# Design review: a minibinder against Malassezia Protein yippee-like

The target is Protein yippee-like from Malassezia.

Target sequence: MGWNQRVYLNSAQIYVCKNCKTHLATEANVISKDFSGKLGEAYLMWQVVNSEEDEFEEREMRTGKHVVCDIYCSRCRNYVGWKYCYAFLSSERYKEGKYLLEAARLTRSGYDRDDD

Starting binder sequence: GLLEEAREKVFRNLPRYVRRFAREYSGSAKNIAYKIAFAKGRSLVEQYANELAKRLGGEFSYAEILEMAQDAAAEIFSELVARAVEGLEELAK

A model of the two together, with the target as the first chain:
């Protein structure tokens, strides 16, 4: 048995990796759903678990230049979004340390999933 | 001018930052170099904005001055990363 540190979230509504169902975030972690990623709609998250971070990359965005790292599901390695590591504009610094998750790479899991 | 002075100060001190960050952080040279650039890039923005405010404060709002400083610092940021990578690789010899 491995000693991997997979985190299991205990919340009424969680977001999981669409491919492998690994827990990624709770609904309470959502800061905003008015973001866009590479795959369309995306959510800004206070915290994401069970992700692995790629190398830093400078990326020009509509809100100015940022340094990000793409993030991948730690189990299946599918791309799920990115982490904002540095914002060049002061108005965008609130994003630093926060995560963007691609809605297309998520599904919800929990007791109300089938009632949507 | 002011931008070149700020640039020279940062780059002159870079060997010291390289040694300090190499002791404090693990990871690739590129990863550590970005951490240096995060710390010193923001300091550069603050320093340059203060100097611009002394010269231009009556003509521009502080928000405009800050944006000018951020744009200038962004021009240097990639060079700072590249030079920090070089220093970290040299230190590893």
């Amino acid at each position: 048995m491995g000693w991997n540190q997979r985190v299991y979230l205990n919340s009424a509504q969680i977001y999981v990796c669409k491919n492998c169902k690994t827990h990624l975030a709770t609904e309470a972690n959502v800061i905003s759903k008015d973001f866009s990623g590479k795959l369309g709609e995306a959510y800004l998250m206070w915290q994401v678990v069970n992700s692995e971070e790629d190398e830093f990359e400078e990326r020009e965005m509509r809100t100015g230049k940022h340094v990000v790292c793409d993030i991948y599901c730690s189990r299946c390695r599918n791309y799920v979004g990115w982490k904002y590591c540095y914002a060049f504009l002061s108005s965008e610094r609130y994003k630093e340390g926060k995560y963007l998750l691609e809605a297309a790479r998520l599904t919800r899991s929990g007791y109300d999933r089938d009632d949507d | 001018g002011l931008l070149e002075e700020a640039r020279e100060k940062v780059f002159r001190n870079l060997p010291r930052y390289v040694r300090r960050f190499a002791r404090e952080y693990s990871g690739s040279a590129k990863n550590i170099a970005y951490k240096i650039a995060f710390a010193k890039g923001r300091s550069l923005v603050e320093q340059y904005a203060n100097e611009l405010a002394k010269r231009l404060g009556g003509e521009f709002s502080y928000a405009e001055i800050l944006e000018m400083a951020q744009d200038a610092a962004a021009e240097i940021f990639s060079e700072l990363v590249a030079r920090a990578v070089e220093g970290l690789e040299e230190l590893a010899k």

Nothing here has been assayed: all structures and effects on binding are model predictions.

## 1. N31G and F77I

The short version for N31G with F77I: likely far worse binding than the parent (the best design so far, here the starting one). In the parent, binder Asn31 rests against target Phe56, and binder Phe77 against target Val67, Tyr86 and Phe88. The mutant cannot be placed reliably on the target. Losing the broad aromatic ring is a plausible cause, though glycine may also destabilize helix 2.

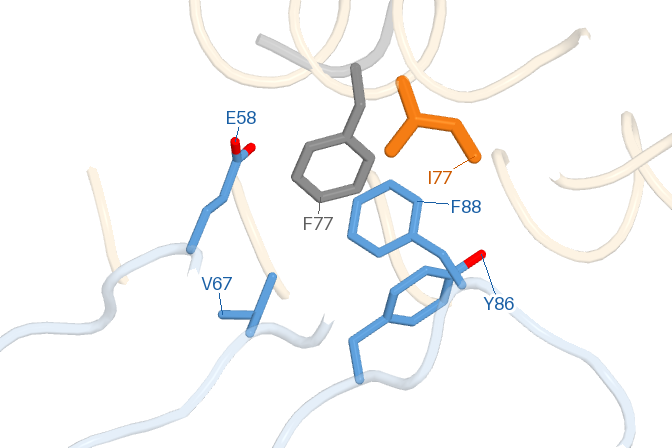
F77I beside target Glu58, Val67, Tyr86 and Phe88, with the old side chain gray, the new one orange and target residues blue. Dashes in these pictures mark polar contacts in a single prediction; the text goes by what most predictions agree on, which may be fewer bonds.

## 2. F38H

Incorporating F38H is predicted to reduce affinity sharply. Binder Phe38, on helix 2, lies against target Phe56, Val67, Cys85 and Tyr86, and with histidine no credible complex emerges. This largely hydrophobic patch probably offers too little compensation for burying a polar ring.

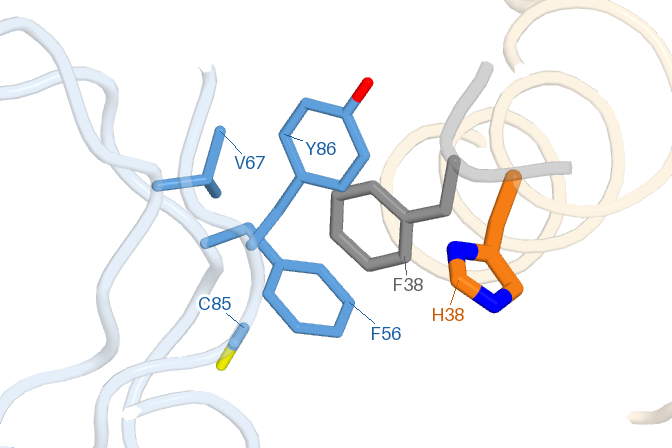
F38H overlaid on the parent's pose, with target Phe56, Val67, Cys85 and Tyr86.

## 3. Y34D

With Y34D, the binder's modelled hold on the target is far looser. Binder Tyr34 spans target Phe56, Glu58 and Val67, whereas the mutant has no dependable binding mode. Aspartate removes the aromatic surface and would put a negative charge near target Glu58; both may contribute.

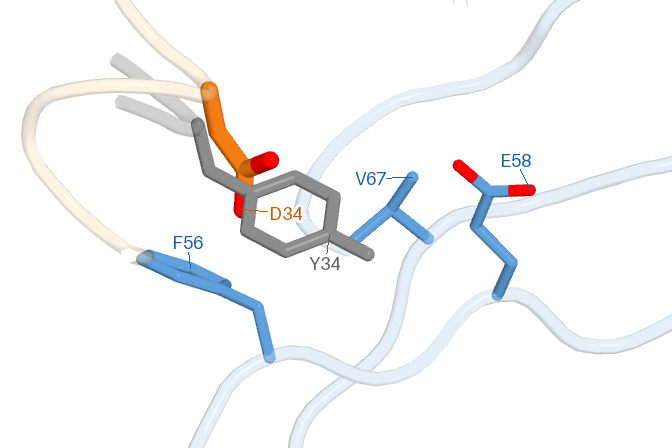
Y34D overlaid on the parent's pose, with target Phe56, Glu58 and Val67.

## 4. S28A and F77A

The model estimates that S28A with F77A greatly diminishes binding. Binder Ser28, in a loop, only grazes target Glu55, while binder Phe77 is central to the packing of helix 3. The mutant's placement is uncertain, more probably from losing the ring, although the mutations are not separated.

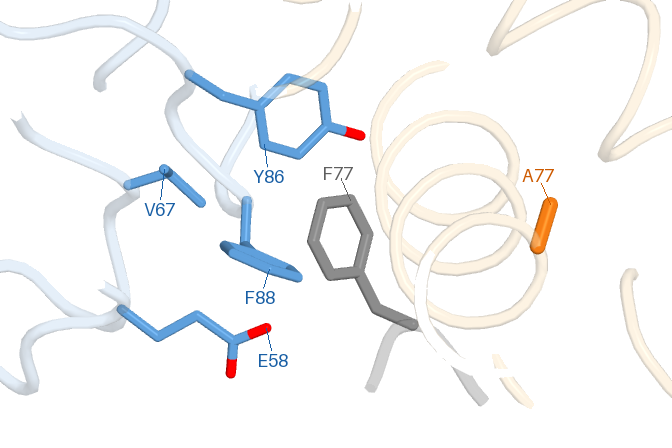
F77A overlaid on the parent's pose, with target Glu58, Val67, Tyr86 and Phe88.

## 5. Y34H and R42H

The Y34H/R42H mutant's affinity is estimated to be lower than the parent's. Binder His34 keeps target Phe56 but loses Glu58 and Val67. In the parent, binder Arg42 forms a salt bridge with target Glu96 while sitting near the like-charged Arg93. Its replacement hydrogen-bonds to both and touches target Tyr86, and the binder shifts. These new contacts apparently do not repay the losses.

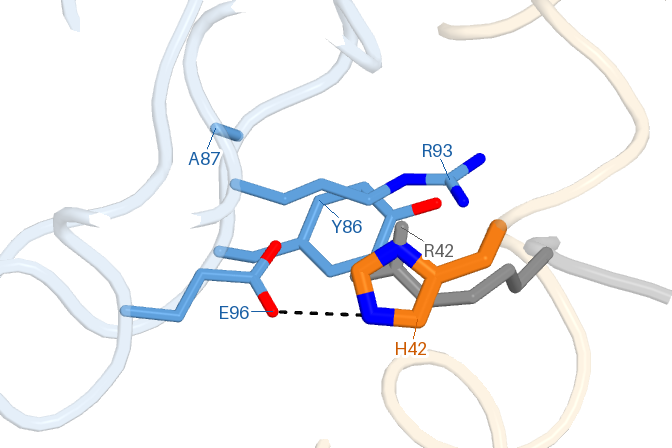
R42H with target Tyr86, Ala87, Arg93 and Glu96.

## 6. R42Y and F77Y

In short, R42Y with F77Y likely means much worse binding. No convincing complex remains to inspect. Tyrosine at binder position 42 cannot keep the salt bridge to target Glu96, and at 77 it brings a hydroxyl to a mostly nonpolar contact. Either could be responsible.

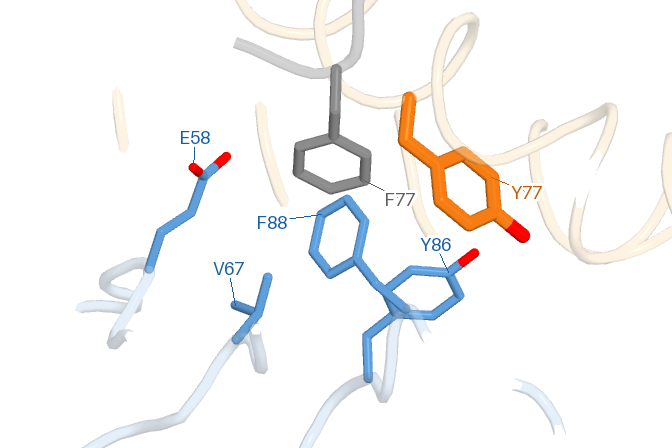
F77Y with target Glu58, Val67, Tyr86 and Phe88.

## 7. F38Y

Introducing F38Y is expected to reduce affinity severely. A single added hydroxyl leaves the binder without a well-defined position. Together with F38H, this suggests that the site around target Val67 and Cys85 disfavors polar groups, and it may also lack room for a longer side chain.

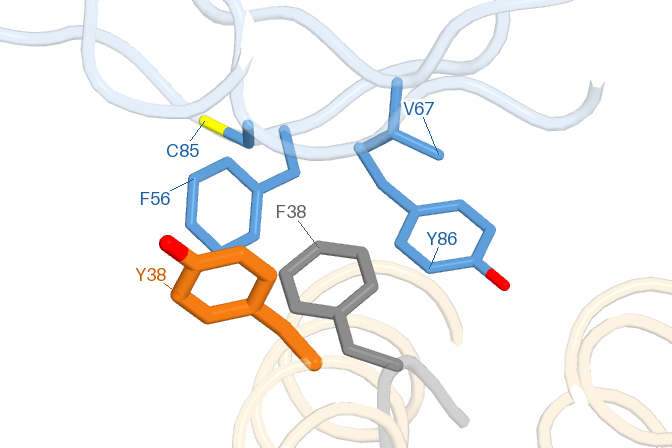
F38Y with target Phe56, Val67, Cys85 and Tyr86.

## 8. K30R and Q70E

The change is K30R with Q70E, and the predicted hold on the target is tighter. Where binder Lys30 only brushes target Phe56, Arg30 hydrogen-bonds to that residue's backbone and forms a salt bridge with target Glu55. Binder Glu70 gives up target Phe88, keeps Leu89 and the bond to the Ser90 backbone, and adds a bond to the Ser90 side chain.

Elsewhere, binder Glu46 pairs with target Arg93, and binder Leu66 meets target Ser90. Better polar anchoring on either side of the hydrophobic patch may explain the gain. This mutant becomes the parent.

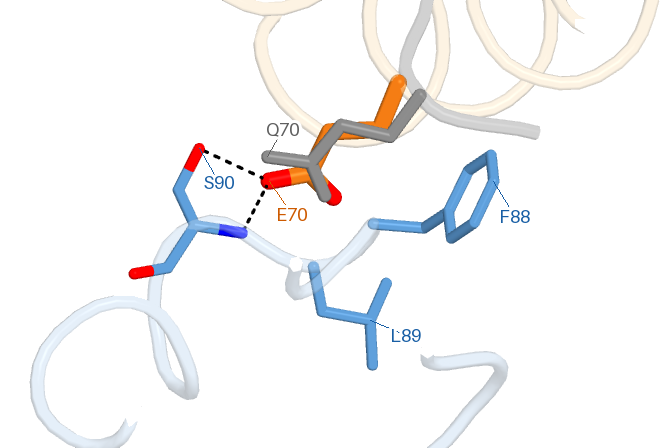
Q70E with target Phe88, Leu89 and Ser90.

## 9. F38Y, V45I, L66M and F77L

By the model's estimate, combining F38Y, V45I, L66M and F77L greatly diminishes binding. Binder Val45 and Leu66 sit by target Ser90, while the two phenylalanines cover the hydrophobic patch. The mutant does not dock convincingly. F38Y could account for that alone, so little is learned about the others.

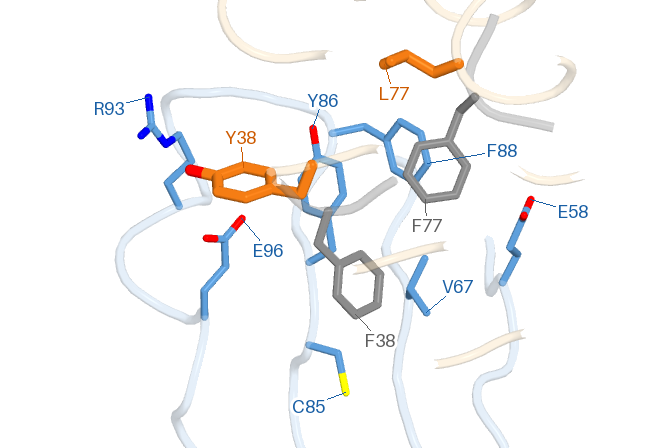
F38Y and F77L overlaid on the parent's pose, with target residues including Val67, Cys85, Tyr86 and Phe88.

## 10. S43E

The S43E mutant's affinity is estimated to be higher than the parent's. Neither side chain at this helix 2 position makes lasting contact with the target. Binder Asn31 gains contact with target Glu55 and a hydrogen bond to the Phe56 backbone, and binder Glu70 now leans on target Arg93. Binder Arg42 and Glu46, however, lose their salt bridges. The contacts do not clearly explain the gain, which may be indirect. S43E is carried forward.

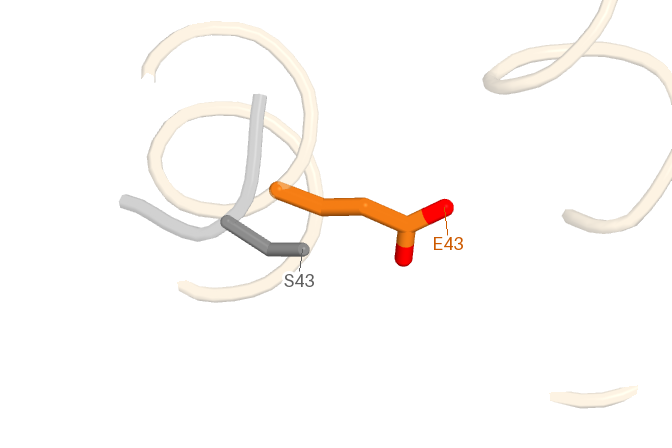
S43E with the old binder overlaid on the new pose, and no target residue near enough to draw.

## 11. A73F

The short version for A73F: likely worse binding. Binder Ala73 scarcely reaches target Tyr86, and phenylalanine makes fuller contact. That does not explain the decline, though a bulky ring might strain the neighboring packing.

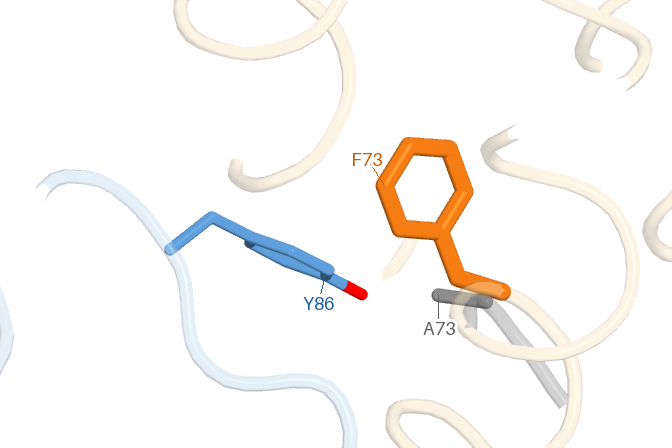
A73F with target Tyr86.

## 12. Y34A and E70K

Incorporating Y34A and E70K is predicted to cut affinity steeply. No trustworthy arrangement is found. Alanine removes binder Tyr34's packing and the hydrogen bond it makes to target Glu58 in this parent, while binder Lys70 would bring positive charge toward target Arg93. Both are plausible liabilities.

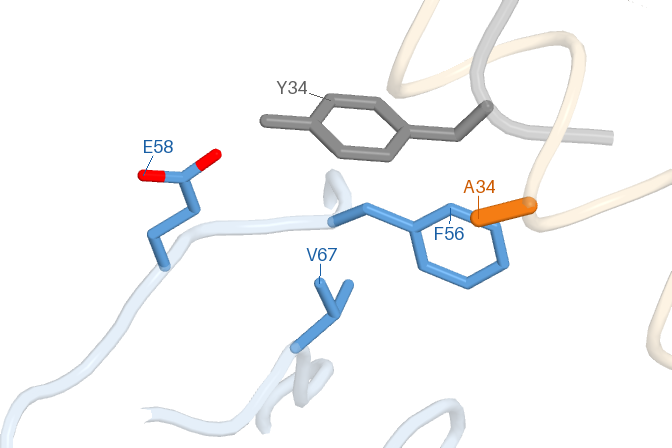
Y34A with target Phe56, Glu58 and Val67.

## 13. A29P

With A29P, the computed hold on the target is looser. Binder position 29 has no persistent target contact, but proline may reshape the start of helix 2. Nearby, binder Ser28 loses a hydrogen bond to target Glu55, and binder Asn31 loses its contacts with target Glu55 and the Phe56 backbone. Recovered contacts at binder Arg42 and Glu70 seem insufficient to compensate.

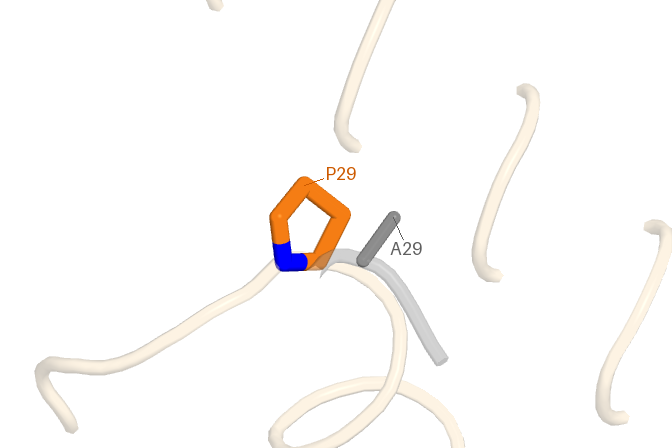
A29P, with no target residue near enough to draw.

## 14. N31H and F77I

The model estimates that N31H with F77I weakens binding drastically. The mutant has no reliable placement. Histidine may disrupt binder Asn31's bond to the target Phe56 backbone. However, both mutants containing F77I fare very poorly, which casts suspicion on isoleucine without isolating it.

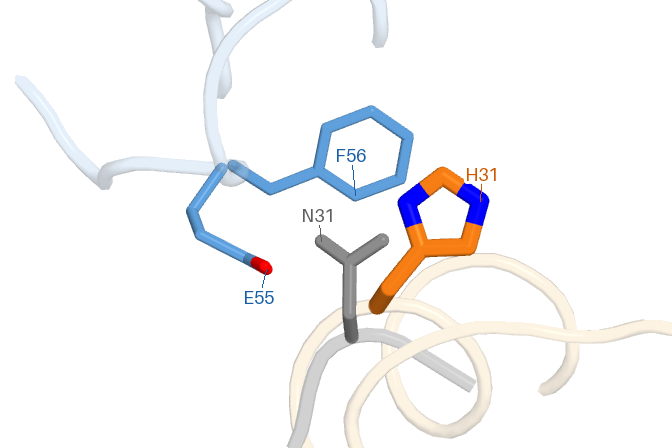
N31H with target Glu55 and Phe56.

## 15. V18L, F21M, L66K and E86K

With V18L, F21M, L66K and E86K, estimated affinity is far below the parent's. Binder positions 18, 21 and 86 make no regular target contact before or after, but Lys66 sits near the positive target Arg93. Binder Glu70 loses its contact with that arginine, and binder Asn31 loses target Glu55 and the Phe56 backbone. Repulsion is a reasonable explanation, though changes within the binder's fold could contribute.

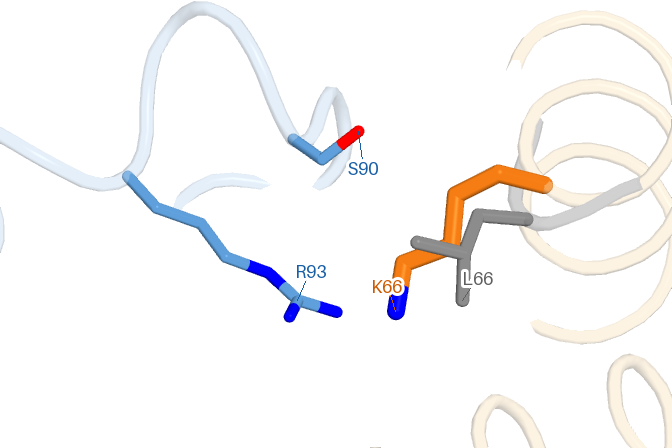
L66K with the old binder overlaid on the new pose, beside target Ser90 and Arg93.

## 16. K35R, F38M, E70D and S78D

In short, K35R, F38M, E70D and S78D together likely give better binding. Binder Arg35 stays against target Phe56. Binder Met38 keeps target Phe56, Cys85 and Tyr86 and adds Val67, which Phe38 no longer contacts in this parent. A flexible, nonpolar chain may fit where histidine and tyrosine do not.

Binder Asp70 trades target Arg93 for Leu89 and Ser90, hydrogen-bonding to the serine's backbone and side chain. Binder Arg30 and Arg42 regain their salt bridges, and the Arg42 backbone bonds to target Tyr86. Binder Asp78 lies near the like-charged target Glu58, a possible cost. No single mutation can be credited, and all four pass into the new parent.

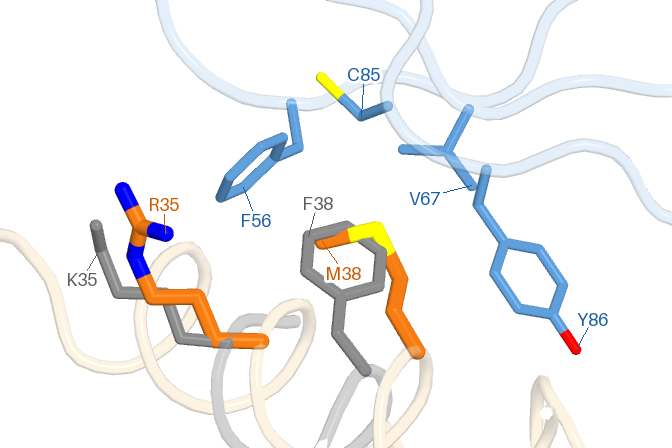
F38M and K35R with target Phe56, Val67, Cys85 and Tyr86.

## 17. S28G, Y34S, R35H and F77P

Introducing S28G, Y34S, R35H and F77P is expected to reduce affinity greatly. The model cannot settle on a complex. Both binder rings over target Val67 disappear, and proline probably distorts helix 3, obscuring any effect of the mutations beside target Glu55 and Phe56.

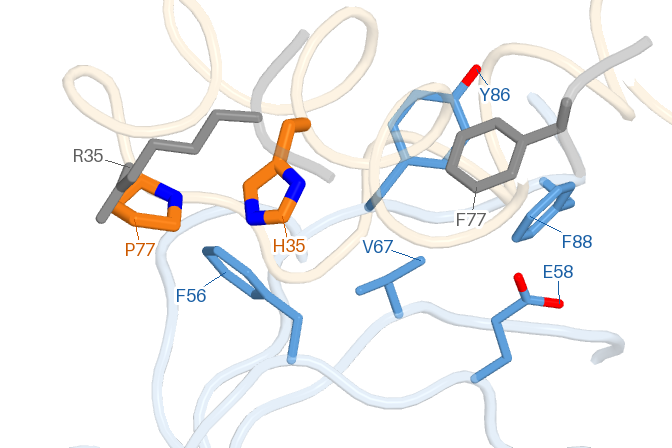
F77P and R35H overlaid on the parent's pose, with target Phe56, Glu58, Val67, Tyr86 and Phe88.

## 18. Y34W and D70L

The change is Y34W with D70L, and the predicted hold is much looser. Binder Trp34 covers the same target residues as tyrosine but lacks its hydrogen bond to Glu58. Binder Leu70 still touches target Ser90 but loses Leu89 and the hydrogen bonds. The binder also loses Arg30's salt bridge, Arg42's backbone bond and Ala74's contact with target Phe88. Hydrophobic bulk seems a poor substitute for these polar interactions.

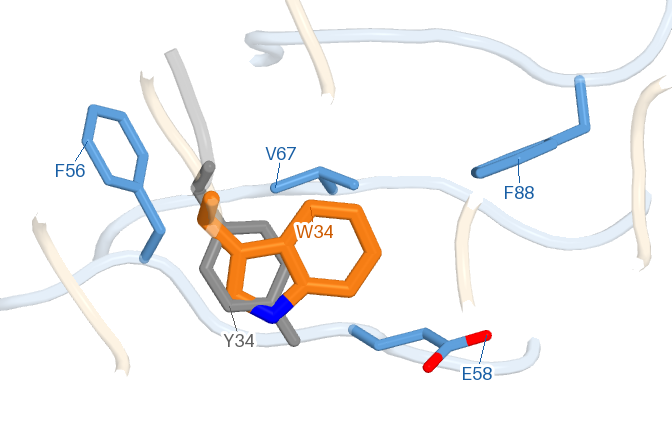
Y34W with target Phe56, Glu58, Val67 and Phe88.

## The resulting design and what the target favors

Mutant 16 is the best overall, carrying K30R, K35R, F38M, S43E, Q70D and S78D relative to the start. It is predicted to bind far better than the starting design, with a confidently modelled interface.

Final sequence: GLLEEAREKVFRNLPRYVRRFAREYSGSARNIAYRIAMAKGRELVEQYANELAKRLGGEFSYAEILEMADDAAAEIFDELVARAVEGLEELAK

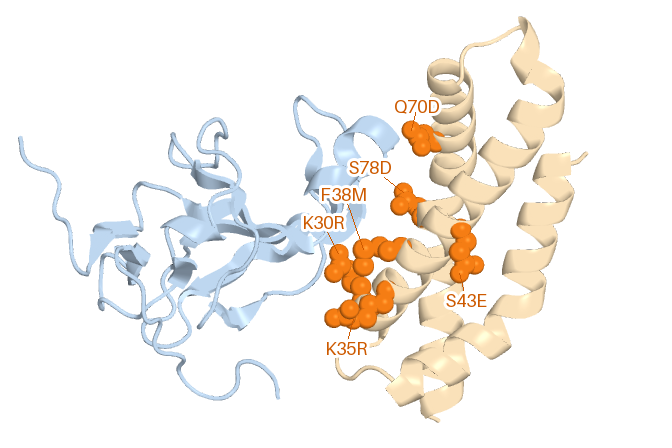
The final complex, with the target pale blue, the binder pale orange and side chains that differ from the start as orange spheres.

The predictions favor covering target Phe56, Val67, Cys85, Tyr86 and Phe88 with binder positions 34, 38 and 77. Position 34 does best with tyrosine, which both packs and hydrogen-bonds to target Glu58. Position 38 suits nonpolar methionine or phenylalanine. Position 77 appears to need phenylalanine, although it is never mutated alone.

Around that core, the favored binder residues are polar: Arg30 and Asn31 for target Glu55 and the Phe56 backbone, and an acidic residue at 70 for target Ser90. Binder Arg42 pairs with target Glu96, though that bridge does not consistently track improvement. The predictions argue against polar rings at binder position 38, replacing Tyr34 or Phe77, bulk at 73 and proline at 29. Less certainly, they also disfavor positive charge at 66 or 70, near target Arg93.